# Changing a nanobody against an Amycolatopsis antarctica glyoxalase

The target was a glyoxalase from Amycolatopsis antarctica.

Target sequence: MAGILVKDHDAAVEWYGRALGRPADTVPMPGYCAEWIIGEGAMIQVVHDPERGGRSSVSLVVPSIDEHIAALREAGIDTPERTTVPGFIHYVTVADPEGNQFTLVESLTGS

Starting nanobody, numbered sequentially along the chain: QVQLVESGGGLVQAGGSLRLSCAASGSIPDINIMGWYRQAPGKQRELVAAINVALITNYADSVKGRFTISRDNAKNTVYLQMNSLKPGDTAVYYCNLTSYGRFSFGDYWGQGTQVTVSS

Backbone model:
């Protein structure tokens, strides 16, 4: 489970819905906590925390980083060019509106 | 946080050898790639060699056969043995650690060490 702390929960839920390509899968506490399920026993939570908001960093390993980058850009999210560690990974980091970092990683080693 | 400390740079005559070391300290995730990049004045930073925790390596074509990367996982230290040095190897060499996992990512750089190869 990865927690992303935000000051404006409603705005963040909309943003992460665009960034992850779907609305939150569960909303255990509206206005406070929304969740995207990304695997067996694994999820990303967006949590209201005005004191600590904007300082979170999370990552997601994806099968095709270029497809995800294209989707982010089509959704209006300013997305930099990806970085490559040759022979190992591609990655890209985007910032949400509060400055939290969301990094996509594609493994080149087949892992 | 991860801190990287480089050593082993200096001035050497063409044909000579140097060994660079980079020790990583702090909270180092188990899945990481350590490596060496270099940047000559007016040039883009380029990969020299990288190695993961399973000891899988990748080398720039320009250094294959002359440079060897290795790592000691117990010490979180990466080494670059540079043999048959050429003036074109002159650059600032930077250690990098890129860590990633399902929910974490880190990209850490050393301050760089100068390698100067005189003709």
């Amino acid at each position: 489970m990865a927690g992303i702390l935000v000051k404006d929960h409603d705005a963040a839920v909309e943003w992460y819905g665009r960034a992850l390509g779907r609305p939150a899968d569960t909303v255990p506490m509206p206005g406070y906590c929304a969740e995207w399920i990304i695997g067996e026993g694994a999820m990303i939570q967006v949590v209201h925390d005005p004191e600590r908001g904007g300082r979170s960093s999370v990552s997601l390993v994806v099968p095709s980083i270029d497809e995800h980058i294209a989707a982010l850009r089509e959704a209006g999210i300013d997305t930099p060019e990806r970085t490559t560690v040759p022979g190992f990974i591609h990655y890209v980091t985007v910032a949400d509106p509060e400055g939290n970092q969301f990094t996509l990683v594609e493994s080149l080693t087949g892992s | 946080q991860v801190q990287l400390v480089e050593s082993g740079g200096g001035l050497v005559q063409a044909g000579g050898s140097l060994r660079l070391s980079c020790a990583a300290s702090g909270s180092i995730p188990d899945i990481n790639i350590m490596g060496w990049y270099r940047q000559a004045p007016g040039k883009q930073r380029e990969l020299v060699a990288a190695i993961n925790v399973a000891l899988i390596t990748n080398y720039a074509d320009s250094v294959k056969g002359r440079f060897t990367i290795s790592r000691d996982n117990a010490k979180n230290t990466v080494y670059l043995q540079m043999n048959s040095l050429k003036p074109g190897d002159t650059a600032v060499y930077y250690c990098n650690l890129t860590s990633y996992g399902r929910f974490s990512f880190g990209d850490y750089w050393g301050q760089g060490t100068q390698v100067t190869v005189s003709s």

All structures and binding outcomes here were estimated by computation, and none was measured.

## 1. Positions 100, 103 and 107

Histidine in place of Tyr100, asparagine in place of Phe103 and tyrosine in place of Asp107, all in the binder's CDR3, brought a large predicted loss in complex formation. In the parent sequence, Tyr100 lay against target Ile89 and Val105, Phe103 covered target Met1 and Ala2, and Asp107 hydrogen-bonded to target Tyr91. The candidate had no reliable pose, perhaps because more polar side chains suited those hydrophobic patches poorly.

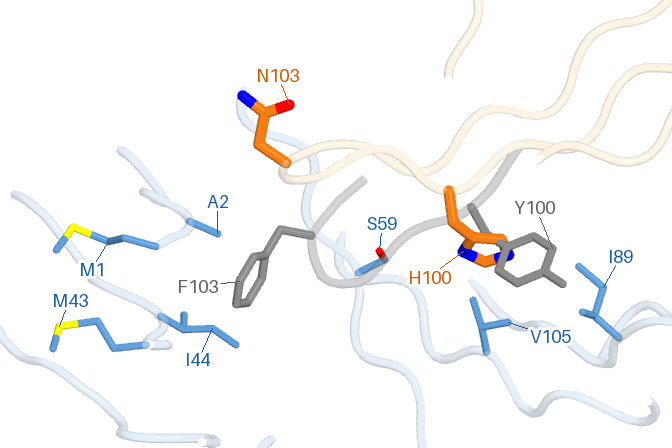
Histidine at 100 and asparagine at 103 (orange, old side chains gray), laid onto the parent's pose near target Met1, Ala2, Ile89 and Val105 (blue). Each close-up shows one of several predicted models, with close polar atoms joined by dashes; the text follows the consensus of the predictions, so the two can differ.

## 2. Positions 101 and 102

Our calculations indicated that serine in place of Gly101, with histidine in place of Arg102, was about neutral toward complex formation. The backbone of Gly101 had hydrogen-bonded to target Ser59, while Arg102 only grazed the target. Neither new CDR3 residue held a lasting contact, so that bond appeared dispensable. The parent sequence stayed.

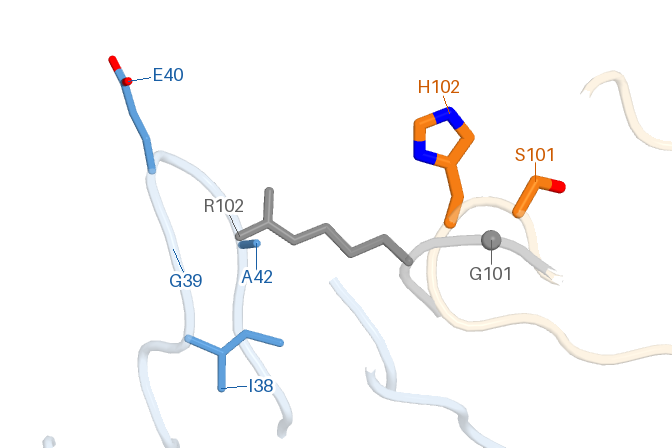
Serine at 101 and histidine at 102, with target Ile38, Glu40 and Ala42.

## 3. Positions 33 and 101

The candidate with phenylalanine in place of Ile33 and isoleucine in place of Gly101 was predicted to bind far worse. Ile33, in CDR1, had nestled against target Val85, Phe88 and Ile89. No dependable pose emerged, and either added bulk could have crowded the interface.

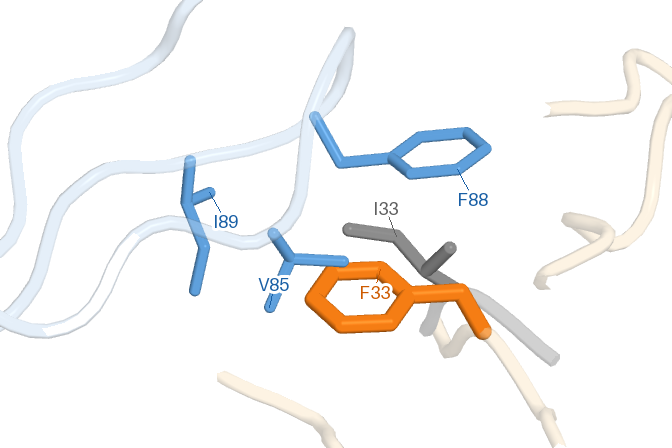
Phenylalanine at 33, with target Val85, Phe88 and Ile89.

## 4. Positions 51, 105 and 107

With leucine in place of Ile51, aspartate in place of Phe105 and lysine in place of Asp107, the modelled interaction was greatly weakened. Ile51, in CDR2, had scarcely reached target Phe88, but the binder's Phe105 had rested on target Tyr91 and Thr103. Putting a charge there and removing Asp107's hydrogen-bond acceptor were both plausible reasons why no convincing pose was found.

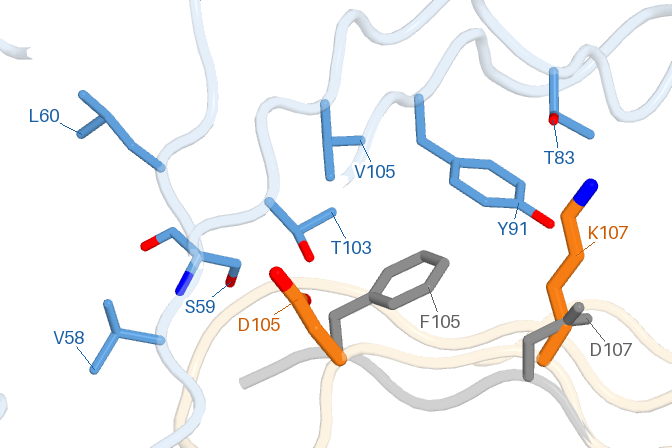
Aspartate at 105 and lysine at 107, laid onto the parent's pose near target Tyr91, Thr103 and Val105.

## 5. Position 33

Tyrosine in place of Ile33 brought a large predicted loss. This change alone left the binder without a reliable pose. The space beside target Val85, Phe88 and Ile89 probably fitted a compact branched side chain better than a broad ring, which would also account for candidate 3.

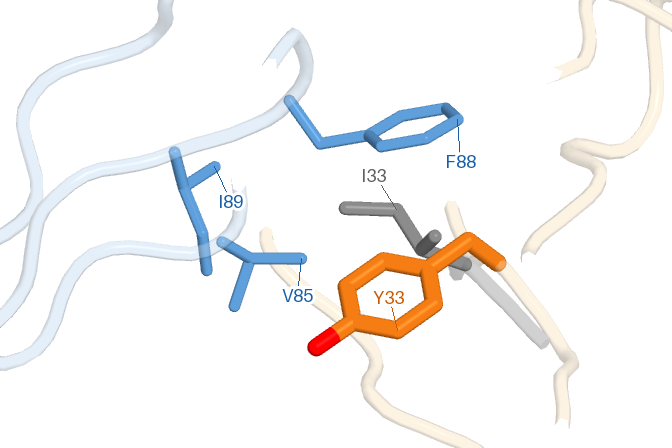
Tyrosine at 33, with target Val85, Phe88 and Ile89.

## 6. Positions 104 and 105

Our calculations indicated that leucine in place of Ser104, with proline in place of Phe105, disfavored complex formation. Ser104 had made a backbone hydrogen bond to Ser59, on a target strand. Proline removed the neighboring ring and restricted the backbone, so it may have disturbed both packing and bonding, though the pose was too uncertain to tell.

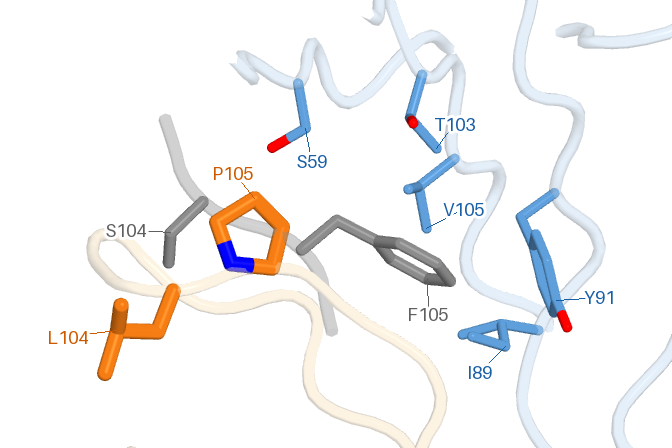
Leucine at 104 and proline at 105, laid onto the parent's pose near target Ser59, Tyr91 and Thr103.

## 7. Positions 56, 58 and 102

Asparagine in place of Ile56, valine in place of Asn58 and lysine in place of Arg102 were together judged inconsequential for predicted binding. In CDR2, Asn56 still lay against target Phe88. Val58 gave up a hydrogen bond to the backbone of target Pro86 but reached Phe88, possibly an even trade, and Lys102 remained peripheral. None of these changes was kept.

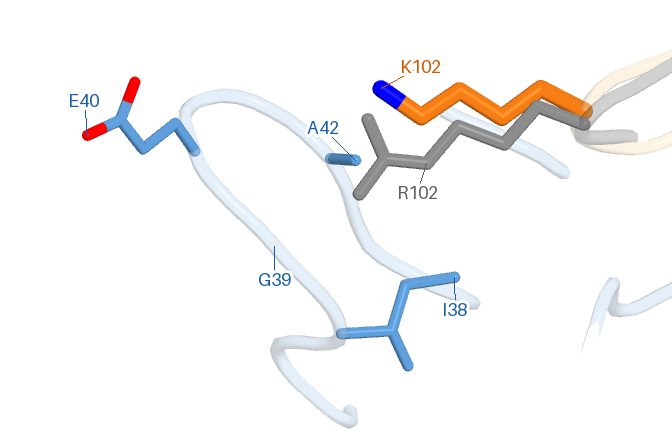
Lysine at 102, with target Ile38, Glu40 and Ala42.

## 8. Positions 51, 58 and 101

With alanine in place of Ile51, lysine in place of Asn58 and arginine in place of Gly101, the computed interaction was much weaker. Long, charged side chains replaced the residues that had bonded to target Pro86 and Ser59, while alanine may have loosened the nanobody's own core. Without a trustworthy pose, these causes could not be separated.

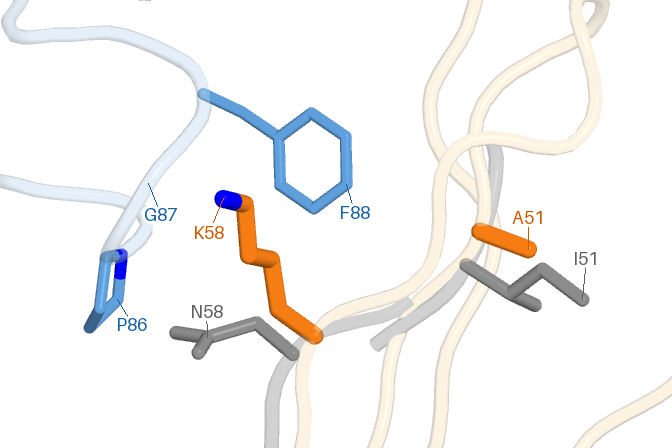
Lysine at 58 and alanine at 51, with target Pro86, Gly87 and Phe88.

## 9. Positions 98 and 103

Isoleucine in place of Thr98, with leucine in place of Phe103, brought a predicted gain. Thr98, at the base of CDR3, had only brushed target Tyr91, whereas Ile98 packed against it, as might be expected once a methyl and methylene replaced a polar hydroxyl. Leu103 kept contact with target Ala2 but not Met1. Elsewhere, Asn58 reached target Phe88 and Ile33 left target Val85. Neither change could be credited alone, and this candidate became the parent sequence.

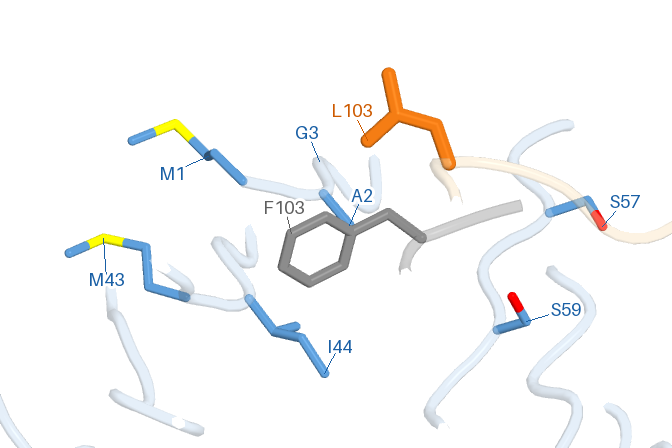
Leucine at 103, with target Met1, Ala2, Met43 and Ser59.

## 10. Positions 51 and 105

Our calculations indicated that leucine in place of Ile51, with lysine in place of Phe105, strongly disfavored complex formation. The parent's Phe105 lay across target Tyr91, Thr103 and Val105, and the candidate found no settled pose. A charge probably suited that surface poorly, although this candidate and candidate 4 also shared Leu51.

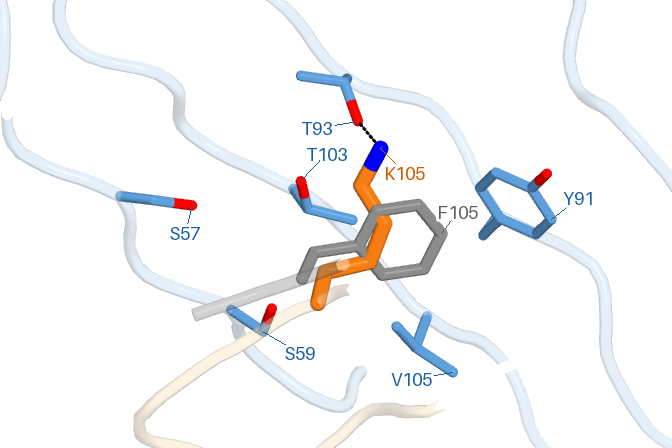
Lysine at 105, with target Tyr91, Thr103 and Val105.

## 11. Position 102

Glutamate in place of Arg102 was predicted to be beneficial. Arginine had merely skimmed target Ser59, and glutamate made no persistent contact, so direct contacts did not explain the gain. However, Leu103 acquired a backbone-to-backbone hydrogen bond with target Ser59 as Gly101 lost its bond, suggesting that CDR3 had settled differently against the strand. This became the parent sequence.

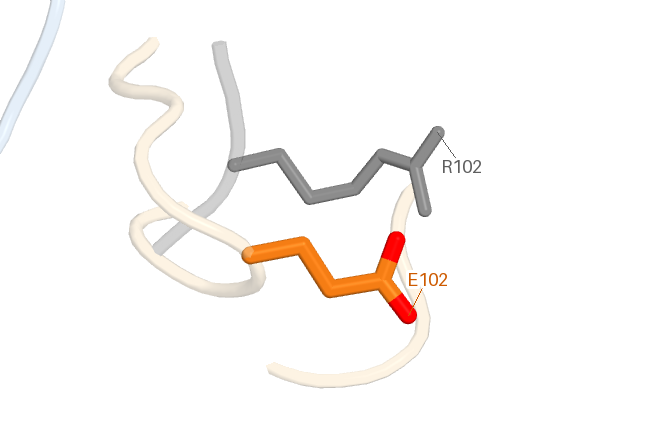
Glutamate at 102, with no target residue close enough to be drawn.

## 12. Positions 58 and 105

With isoleucine in place of Asn58 and tyrosine in place of Phe105, the modelled interaction was greatly weakened. Isoleucine could not offer Asn58's hydrogen bond to target Pro86, and tyrosine added a hydroxyl to the ring lying on target Tyr91, Thr103 and Val105. No reliable pose emerged. Since valine at 58 had been tolerated, suspicion fell on the hydroxyl, without proof.

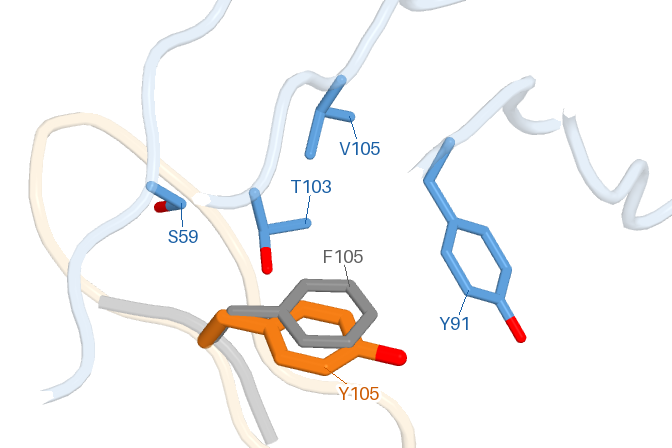
Tyrosine at 105, with target Ser59, Tyr91, Thr103 and Val105.

## 13. Positions 30 and 58

Serine in place of Asp30, with tyrosine in place of Asn58, made little predicted difference. Position 30, in CDR1, had no stable contact either way. Tyr58 exchanged the hydrogen bond to target Pro86 and the contact with Phe88 for packing on Pro86. Aromatic rings stack well on proline, which may have compensated. The parent sequence was unchanged.

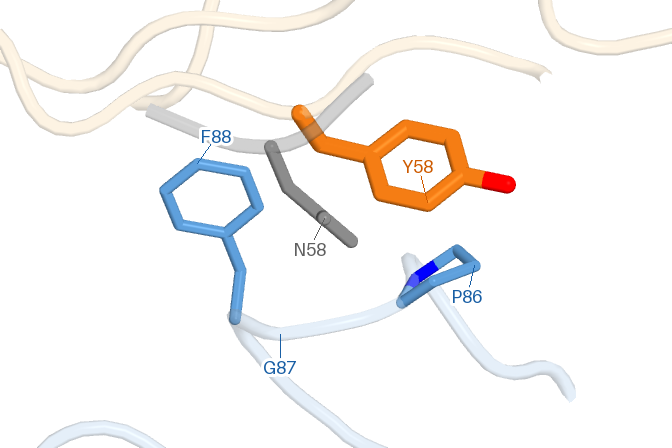
Tyrosine at 58, with target Pro86, Gly87 and Phe88.

## 14. Positions 33 and 100

Our calculations indicated that leucine in place of Ile33, with arginine in place of Tyr100, strongly disfavored complex formation. Leu33 retained target Phe88 but lost Ile89. Arg100 only glanced off target Ile89 and Val105, where tyrosine had sat firmly. Both changes thus uncovered target Ile89, a likely source of the loss.

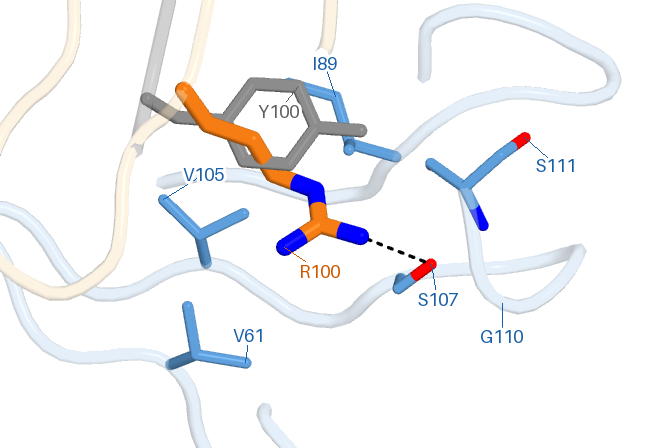
Arginine at 100, with target Val61, Ile89 and Val105.

## 15. Positions 33 and 58

The candidate with methionine in place of Ile33 and leucine in place of Asn58 was predicted to be highly detrimental. Met33 also lost target Ile89, and Leu58 touched target Pro86 without the hydrogen bond. The binder's Ala50, Asn52 and Ile56 came away from target Phe88, while its Ile31 and Ile98 met that ring instead. The rearranged grip was apparently a poor substitute.

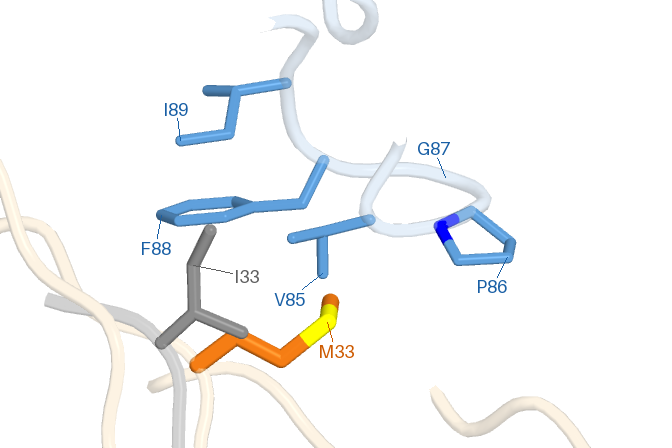
Methionine at 33, with target Val85, Phe88 and Ile89.

## 16. Positions 58 and 103

With valine in place of Asn58 and phenylalanine in place of Leu103, the computed interaction was weakened. Val58 kept target Phe88 but lost the bond to Pro86. The restored Phe103 lay on target Ala2 and Ala42, lacking leucine's contact with Met1 and its backbone bond to Ser59. Given valine's earlier tolerance, leucine seemed the better fit at 103, though the backgrounds differed.

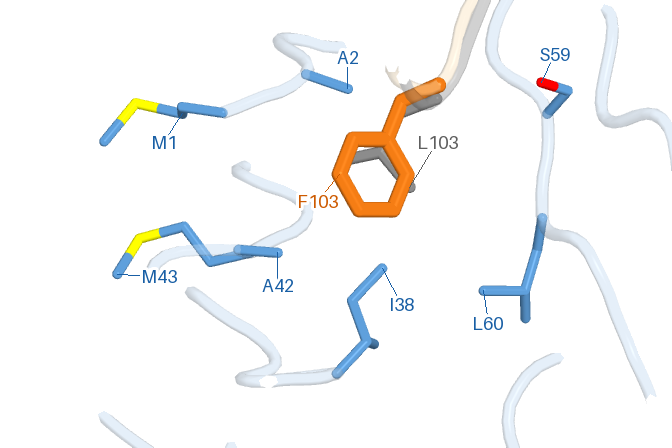
Phenylalanine at 103, with target Met1, Ala2, Ala42 and Ser59.

## 17. Positions 54, 56 and 58

Aspartate in place of Ala54, glutamine in place of Ile56 and tyrosine in place of Asn58, all in CDR2, brought a predicted gain. Position 54 stayed clear of the target, and Gln56 only brushed target Phe88, where isoleucine had packed. Tyr58 gave up the hydrogen bond but lay against both target Pro86 and Phe88. Because tyrosine had made little difference in candidate 13, its neighbors probably contributed, perhaps by making room for the ring. All three changes were kept.

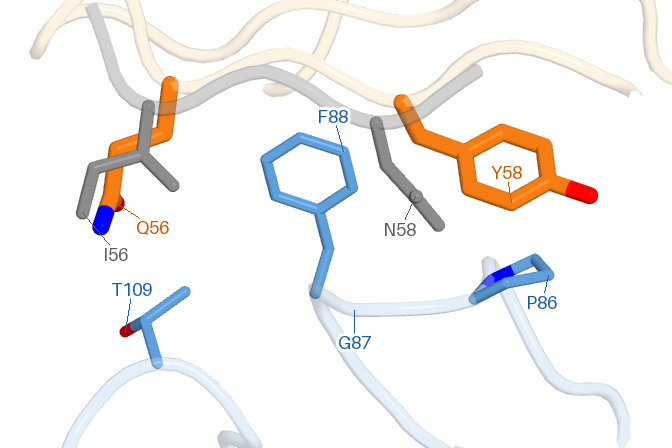
Tyrosine at 58 and glutamine at 56, with target Pro86, Phe88 and Thr109.

## The resulting design

Candidate 17 was the best overall, with a confidently modelled interface and far better predicted binding than the start. It carried Asp54, Gln56, Tyr58, Ile98, Glu102 and Leu103.

Final sequence: QVQLVESGGGLVQAGGSLRLSCAASGSIPDINIMGWYRQAPGKQRELVAAINVDLQTYYADSVKGRFTISRDNAKNTVYLQMNSLKPGDTAVYYCNLISYGELSFGDYWGQGTQVTVSS

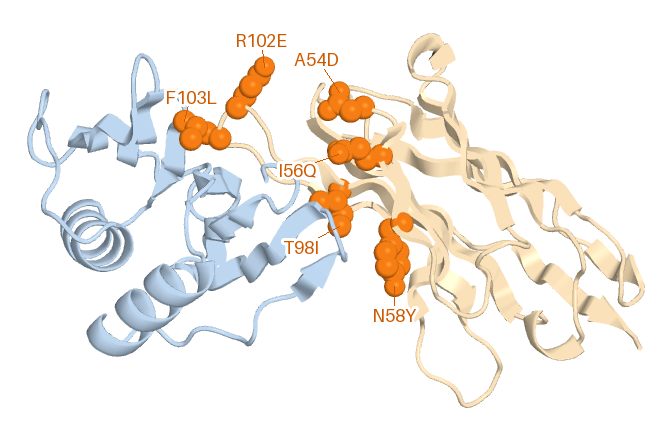
The final complex, with the target pale blue, the binder pale orange and side chains that differ from the start as orange spheres.

## What this target wanted from a binder

The predictions favored close, largely hydrophobic packing around target Pro86, Phe88 and Ile89. The binder's Ile33 reached both Phe88 and Ile89, and every candidate that replaced it fared far worse. Framework Leu47 lay on target Pro86, and Ala50 and Asn52 on target Phe88. Tyrosine suited binder position 58 when accompanied by Asp54 and Gln56.

In CDR3, the predictions favored isoleucine at 98 and aspartate at 107 beside target Tyr91, tyrosine at 100 over target Ile89 and Val105, and phenylalanine at 105 across target Tyr91, Thr103 and Val105. Leucine at 103 fitted against target Met1, Ala2, Ala42 and Met43, and its backbone joined that of Ser104 in bonding to target Ser59. Glutamate was preferred to arginine at 102 despite making no lasting contact.

The predictions argued against aromatic rings at binder position 33, bulky residues at 101, and charged or more polar replacements at 100, 103 and 105. Apart from tyrosine at 33, these cautions rested on changes made in combination.